# Tuning a minibinder against a DUF4253 protein

The target was a DUF4253 domain-containing protein from Mycobacteriaceae.

Target sequence: MSESADCPLPTYTARVAEIRAILAKHLPVEHLIQNNRTANPIRPLDCLAAAWGPDVAAAAALTVAIHPIDDATVAREELRQAADFTPATYEVRRDEPDEFALVQTTLASVRVLVGDCEVYLAHRDISPEKLVEAAVEIARSIGAGPYIDDYEPPA

Starting binder: SEVEKVREAAEEILAPDGKVVVEQDEDGDIIVTFERPSGKRVKYIISPKAPPYIITPKGRPVATPPLNLNLPRDVEILKNILEFAKGKA

Predicted starting complex, target first:
Amino acid sequence: MSESADCPLPTYTARVAEIRAILAKHLPVEHLIQNNRTANPIRPLDCLAAAWGPDVAAAAALTVAIHPIDDATVAREELRQAADFTPATYEVRRDEPDEFALVQTTLASVRVLVGDCEVYLAHRDISPEKLVEAAVEIARSIGAGPYIDDYEPPA
Amino acid sequence: SEVEKVREAAEEILAPDGKVVVEQDEDGDIIVTFERPSGKRVKYIISPKAPPYIITPKGRPVATPPLNLNLPRDVEILKNILEFAKGKA
Repeated sequence: MSESADCPLPTYTARVAEIRAILAKHLPVEHLIQNNRTANPIRPLDCLAAAWGPDVAAAAALTVAIHPIDDATVAREELRQAADFTPATYEVRRDEPDEFALVQTTLASVRVLVGDCEVYLAHRDISPEKLVEAAVEIARSIGAGPYIDDYEPPA
Repeated sequence: SEVEKVREAAEEILAPDGKVVVEQDEDGDIIVTFERPSGKRVKYIISPKAPPYIITPKGRPVATPPLNLNLPRDVEILKNILEFAKGKA
């Protein structure tokens, strides 16, 4: 059992460089200008946002959101159902039974589940194939160990 | 204004199928609330300081792309996000 008493986002800090290195393997690195968005305390476990471009909200920015999930079967079923309601949304077949990948072209995004980890990538100009490969590698990296150890908010 | 562009899109996409409220809080977050006649609700939160997201009726956050609404392409993505949120309700 680990203790994280000093920083509310130590897992994000420890993993940001690794996540950026994975992104750089798949995506144009010269546009990665901003990482580390401060999440509000209610959502530090839901998201890691990174951006390329002049600011975080810019249309050219790559969004990276990483979300731990309680039940991969439920999460996969919810995403499959969302595909039924969303135009131009389709599943990308994965070889591993605990992997699920969904492309949402009308949202310029992909969602990947590996084990207990959901990775969301959105970019208007990067192909869905490149986004899926990056998201899968990120999710595998996080899924190979705890995404966030036992974080206890200050009393 | 950004909130007025969001309100216009939300009324176009969501209002035909339920009740829609668009408000901006003191932190600058734009909050779109959509409720079907069945009572199912979804929220879409657009923050200047954090990634935007949808909250499903079951309370699950779902990330969405950040937007620059001065770009016509991003206004179209906004409408697609609202269609997606409507399907989650």

All structures and outcomes here were computed predictions, and none was tested by experiment.

## The binder's second helix and the stretch before it

Predicted affinity went down for the mutant carrying L67->Q and F84->I. Binder F84 had rested against target A82, T86 and L107, while binder L67 grazed target R124. Isoleucine may have covered that patch less fully, but the mutant could not be placed reliably, and neither swap was tested alone.

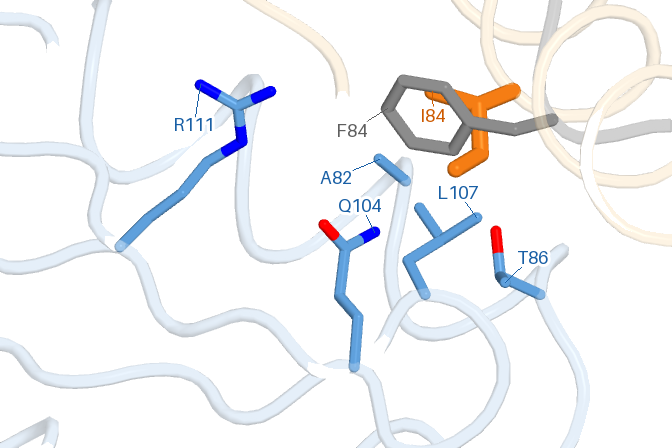
F84->I beside target A82, T86 and L107, with the old side chain gray, the new one orange and target residues blue. Here and below, any dashes link polar atoms that lie close in one sampled model; the text follows the consensus of the predictions, so the two can differ.

The swaps R73->E and I77->Y loosened the binder's modelled hold. Binder R73 had lain against the like-charged target R124 but also formed a salt bridge with target D125, so glutamate may have traded one repulsion for another. Tyrosine added bulk where binder I77 had skimmed target T106 and R124. The new contacts were uncertain.

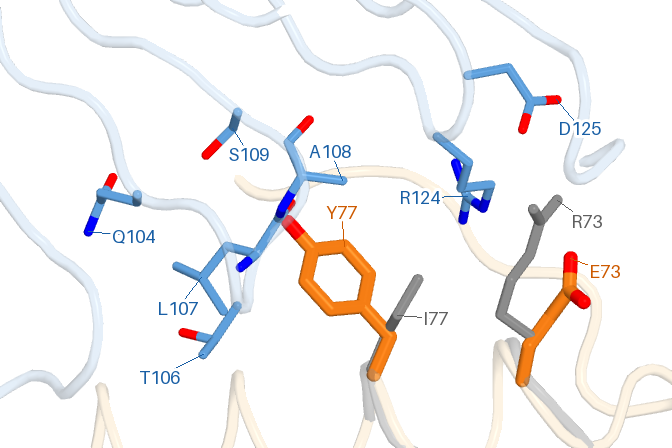
R73->E and I77->Y overlaid on the earlier pose, near target T106, R124 and D125.

With P65->W and L71->V, the predicted interaction was undermined. In the binder's loop, P65 had nestled against target L107, and L71 had just reached target A59. No dependable pose emerged, but tryptophan plausibly demanded too much room while giving up proline's backbone restraint.

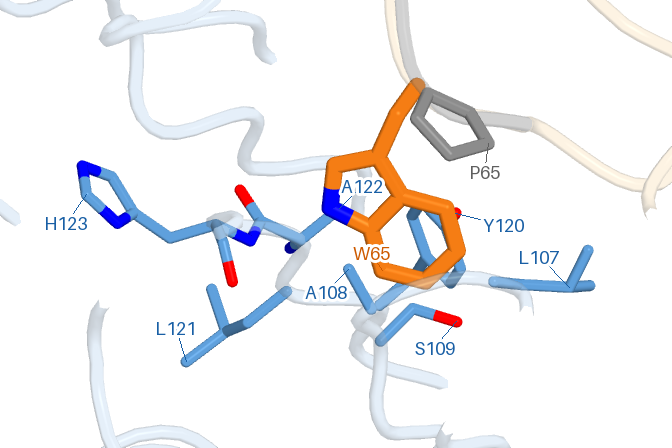
P65->W overlaid on the earlier pose, near target L107, Y120 and A122.

Against V62->D and N68->Y, the incumbent (the best design so far) kept the advantage in predicted binding. Binder V62 had only brushed target R111, and binder N68 target A59. Aspartate near arginine might have paired with it, but the mutant's placement was unresolved, and these faint contacts did not explain the loss.

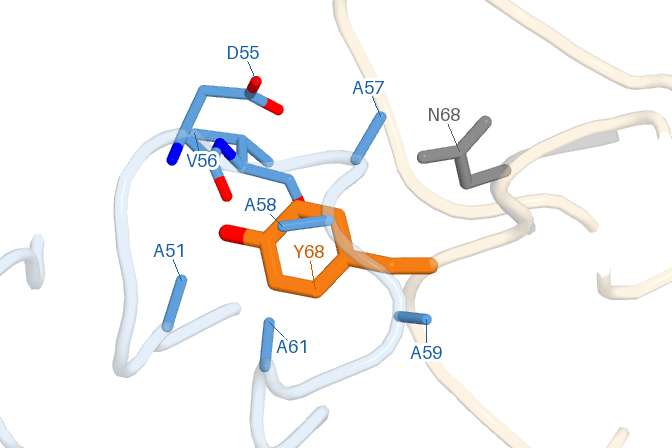
N68->Y overlaid on the earlier pose, near target A58, A59 and A61.

Computed affinity fell with A50->G, A63->K, D74->A and F84->Y, leaving the starting design as incumbent. Alanine removed binder D74's salt bridge to target R124, and lysine may have crowded target Y120, against which binder A63 had fitted. Glycine added flexibility near target R37, and tyrosine brought a hydroxyl to a largely nonpolar patch. Without a trustworthy pose, any of these could have mattered.

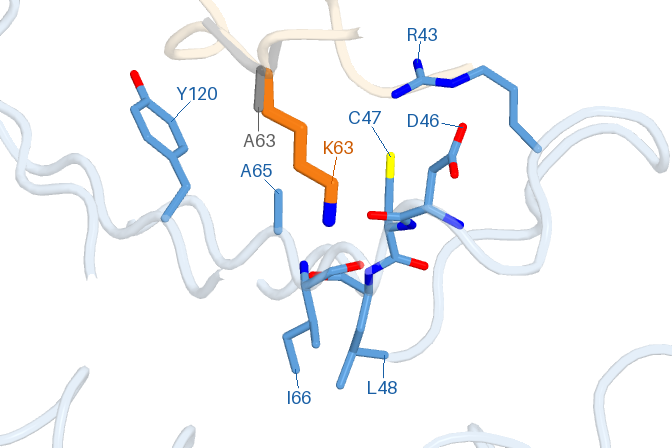
A63->K overlaid on the earlier pose, near target R43, A65 and Y120.

## The loops flanking the binder's fourth and fifth strands

The change to I45->V and P51->V tightened the predicted hold, and both swaps were carried forward. Binder P51 had leaned on target A49, whereas V51 met target T63; binder position 45 made no lasting contact either way. Elsewhere, binder Y53 moved from target R43 to I42, binder P61 picked up target R43, and binder F84 lost target A82. Branched valine may have suited the small side chains of the target's sheet, though its contribution was not isolated.

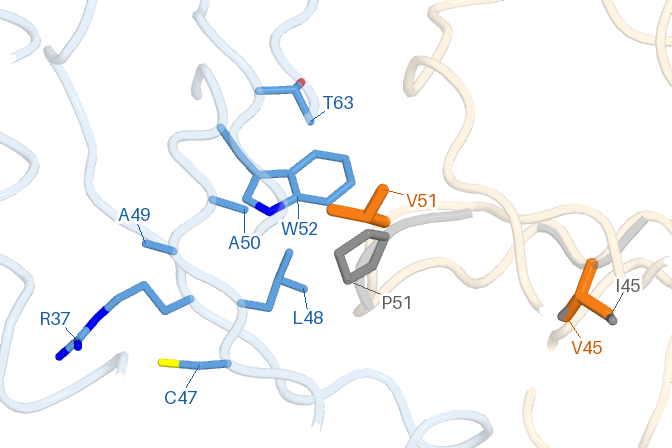
P51->V and I45->V with target A49, A50 and T63.

Swapping in L67->E and N68->E severely undermined the modelled interaction. Binder L67 had lightly touched target R124, and binder N68 had no regular partner. Adjacent negative charges might have disturbed the loop, but there was no credible pose to show it.

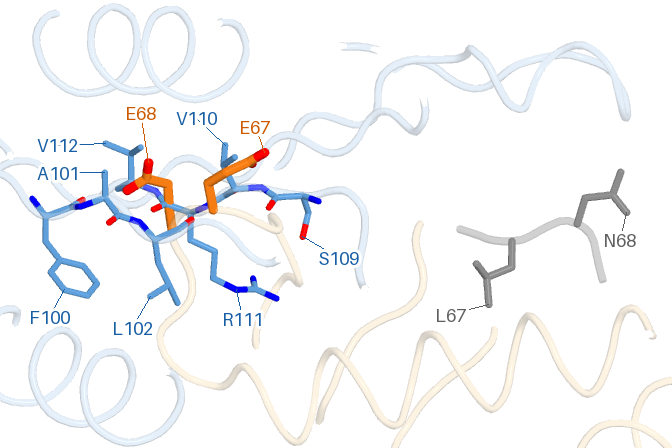
L67->E and N68->E overlaid on the earlier pose, with target L102, S109 and R111.

Compared with L67->Y and D74->Y, the incumbent had a large advantage in predicted binding. Both binder positions had faced target R124, L67 glancingly and D74 through a salt bridge. The mutant's arrangement was unclear, but neutral tyrosine could not replace that charge pair, a likely cost.

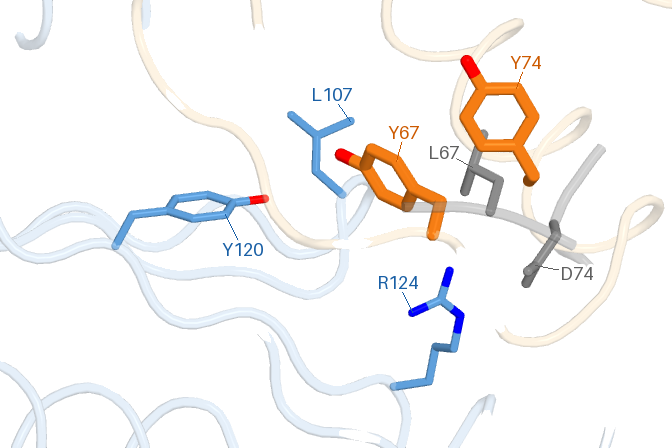
L67->Y and D74->Y overlaid on the earlier pose, near target L107, Y120 and R124.

Expected affinity dropped for the P65->N and L67->F mutant, which found no convincing placement. A polar, more flexible residue replaced the proline beside target L107, and phenylalanine replaced a leucine at the edge of target R124. Together with the earlier tryptophan, this suggested that binder position 65 suited a compact, rigid ring.

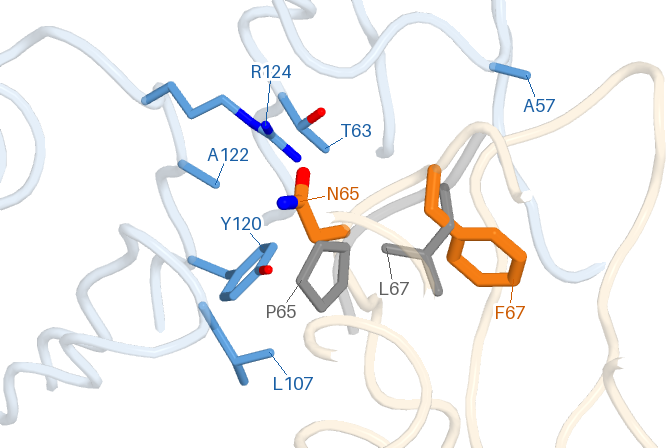
P65->N and L67->F near target L107, Y120, A122 and R124.

## Along the second helix and across the sheet

Introducing D74->W and K88->R made the computed hold looser. Arginine preserved the charge of binder K88, which had scarcely reached target E78, whereas tryptophan removed the acid paired with target R124. The lost salt bridge seemed the likelier cause, although the new contacts could not be assigned.

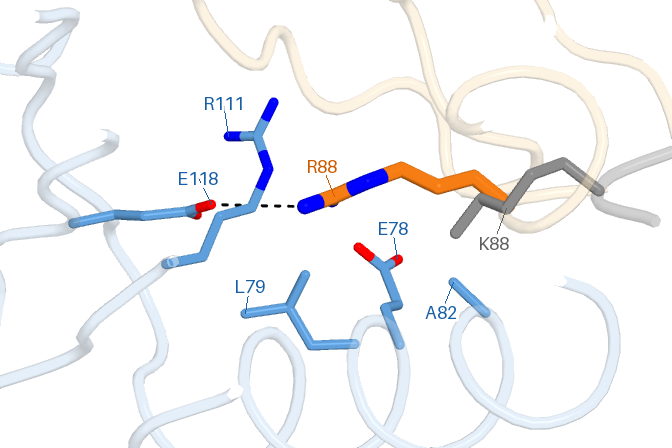
K88->R near target E78, L79 and A82.

With P66->V and F84->I, the predicted interaction was reinforced, and this mutant became the incumbent. Binder P66 had touched target T63 and made a backbone hydrogen bond to target R124. In a shifted pose, V66 lay against target A61 and T63, and its backbone bonded to T63 instead, perhaps because valine has the amide hydrogen that proline lacks. Binder I84 kept target L107 and added T86. F84->I had also appeared in a losing mutant, a reminder that a pair's outcome says little about either member.

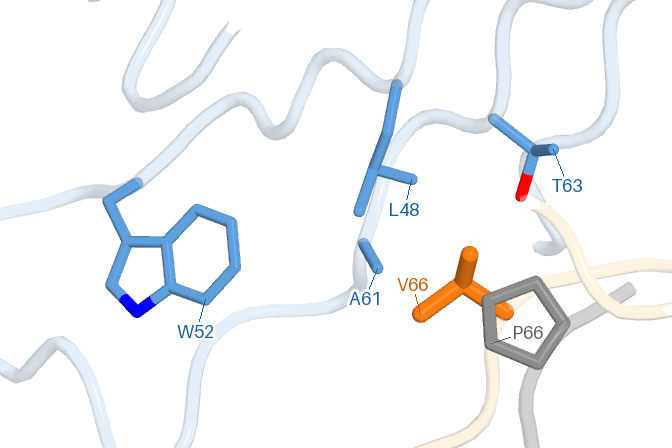
P66->V near target A61 and T63.

Set against S47->W, Y53->Q, N68->D and D74->Y, the incumbent was far ahead in modelled binding. Binder S47 had grazed target R37, binder N68 had grazed target A57 and A59, and binder Y53 by then lacked a steady partner. Only D74 had held a salt bridge, again pointing to its pairing with target R124, though the mutant's pose was unreliable.

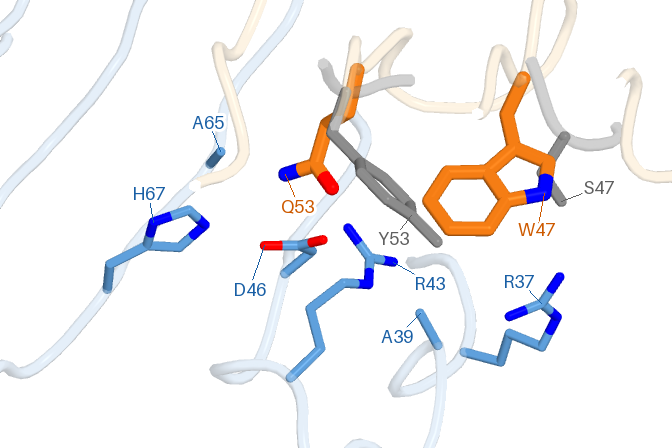
S47->W and Y53->Q overlaid on the earlier pose, near target R37, R43 and H67.

Predicted affinity fell steeply with A63->I, L71->F, D74->S and I84->L. Larger side chains replaced binder A63 against target Y120 and binder L71 against target A58. Serine gave up the charge facing target R124, and leucine altered the shape presented to target T86 and L107. Crowding and lost attraction were both plausible, with no firm pose to separate them.

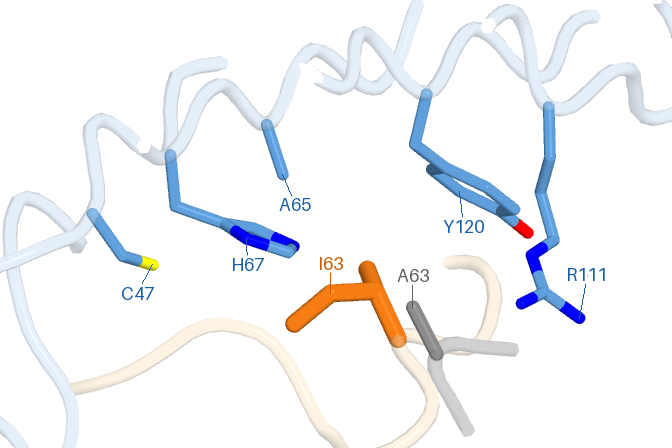
A63->I near target H67, R111 and Y120.

The swaps I84->F and K88->F gave a tighter modelled hold, and both were kept. Binder K88 had made no stable contact, but F88 settled against E78, L79 and A82 on a target helix. The restored binder F84 met target A82, Q104 and L107, where I84 had met T86 and L107. As the pose shifted, binder T56 and K58 reached target E78, T56 with a hydrogen bond, while binder I77 left target L107. The two rings, a helical turn apart, probably buried more nonpolar surface.

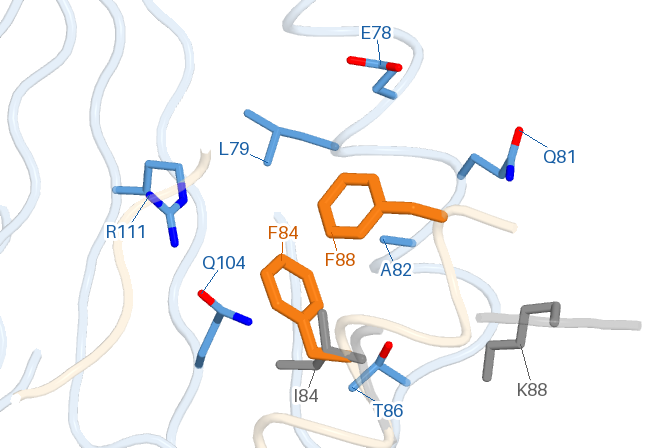
I84->F and K88->F near target E78, L79, A82 and Q104, with the old binder overlaid on the new pose.

## Around the binder's fourth strand

Together, V45->I, P48->W, K49->Y and L67->F reinforced the predicted interaction and passed into the incumbent. Binder positions 45 and 48 had no persistent contacts before or after. Binder Y49 brushed target N40 where K49 had brushed T38, and binder F67 gained a faint touch on target A58. Such marginal contacts did not explain the gain.

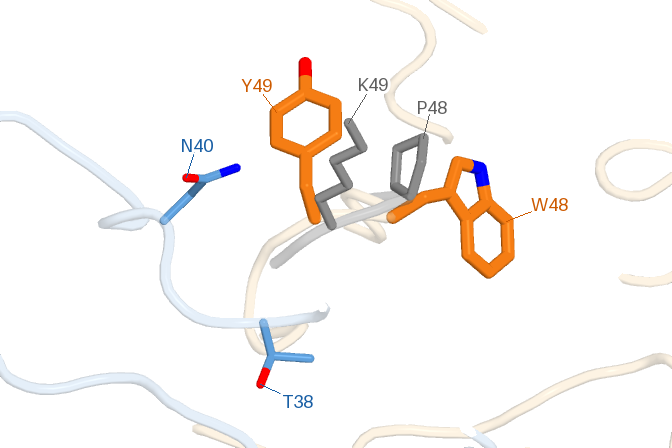
P48->W and K49->Y with target T38 and N40.

Between the incumbent and a mutant with Y53->I, P57->Y, K58->N and I77->E, predicted binding strongly favored the incumbent. Binder Y57 gained a hydrogen bond to target R111, and binder E77 formed a salt bridge with target R124, against which I77 had rested. However, binder I53 lost target I42, and binder N58 lost target V74 and E78, including a backbone hydrogen bond. The pose shifted, and binder V51 left target A49, A50 and T63. The new polar pairs apparently could not repay the lost packing.

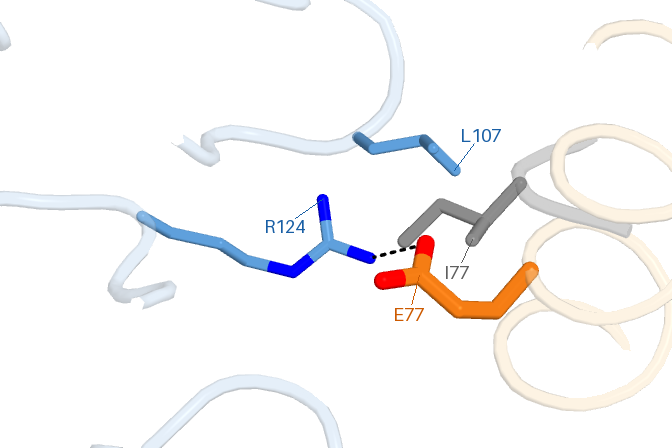
I77->E near target L107 and R124.

## The interface as a whole

The best design differed from the start by P48->W, K49->Y, P51->V, P66->V, L67->F and K88->F, with positions 45 and 84 back at their original residues. Its predicted binding was far better than the start's, and its interface was modelled with confidence.

Final binder: SEVEKVREAAEEILAPDGKVVVEQDEDGDIIVTFERPSGKRVKYIISWYAVPYIITPKGRPVATPVFNLNLPRDVEILKNILEFAKGFA

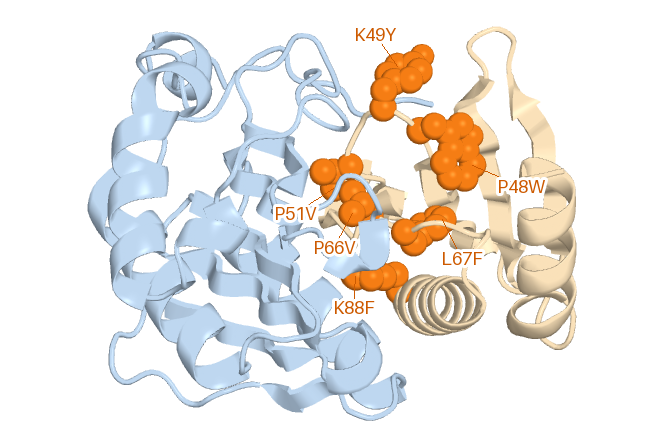
The final complex, with the target pale blue, the binder pale orange and side chains that differ from the start as orange spheres.

Against the target's sheet, the predictions favored compact nonpolar binder residues: V51 on target A49, A50 and T63, A63 on target Y120, P65 on target Y120, A122 and nearby L107, and V66 on target A51. Backbone hydrogen bonds tied binder A63 to target R111 and binder V66 to target T63.

Against the target's helices, they favored larger hydrophobic groups: binder I81 on target L107, and aromatic binder F84 and F88 around target A82. Polar contacts completed the site, with an acid at binder position 74 for target R124, binder N80 bonding to the backbone of target T106, and binder T56, K58 and positively charged R60 around target E78.

The predictions disfavored every mutant that replaced binder D74 or P65, enlarged binder A63, or altered binder Y53, N68, L71 or I77. Those swaps always came with others, so they marked places for caution, with the salt bridge to target R124 most often implicated.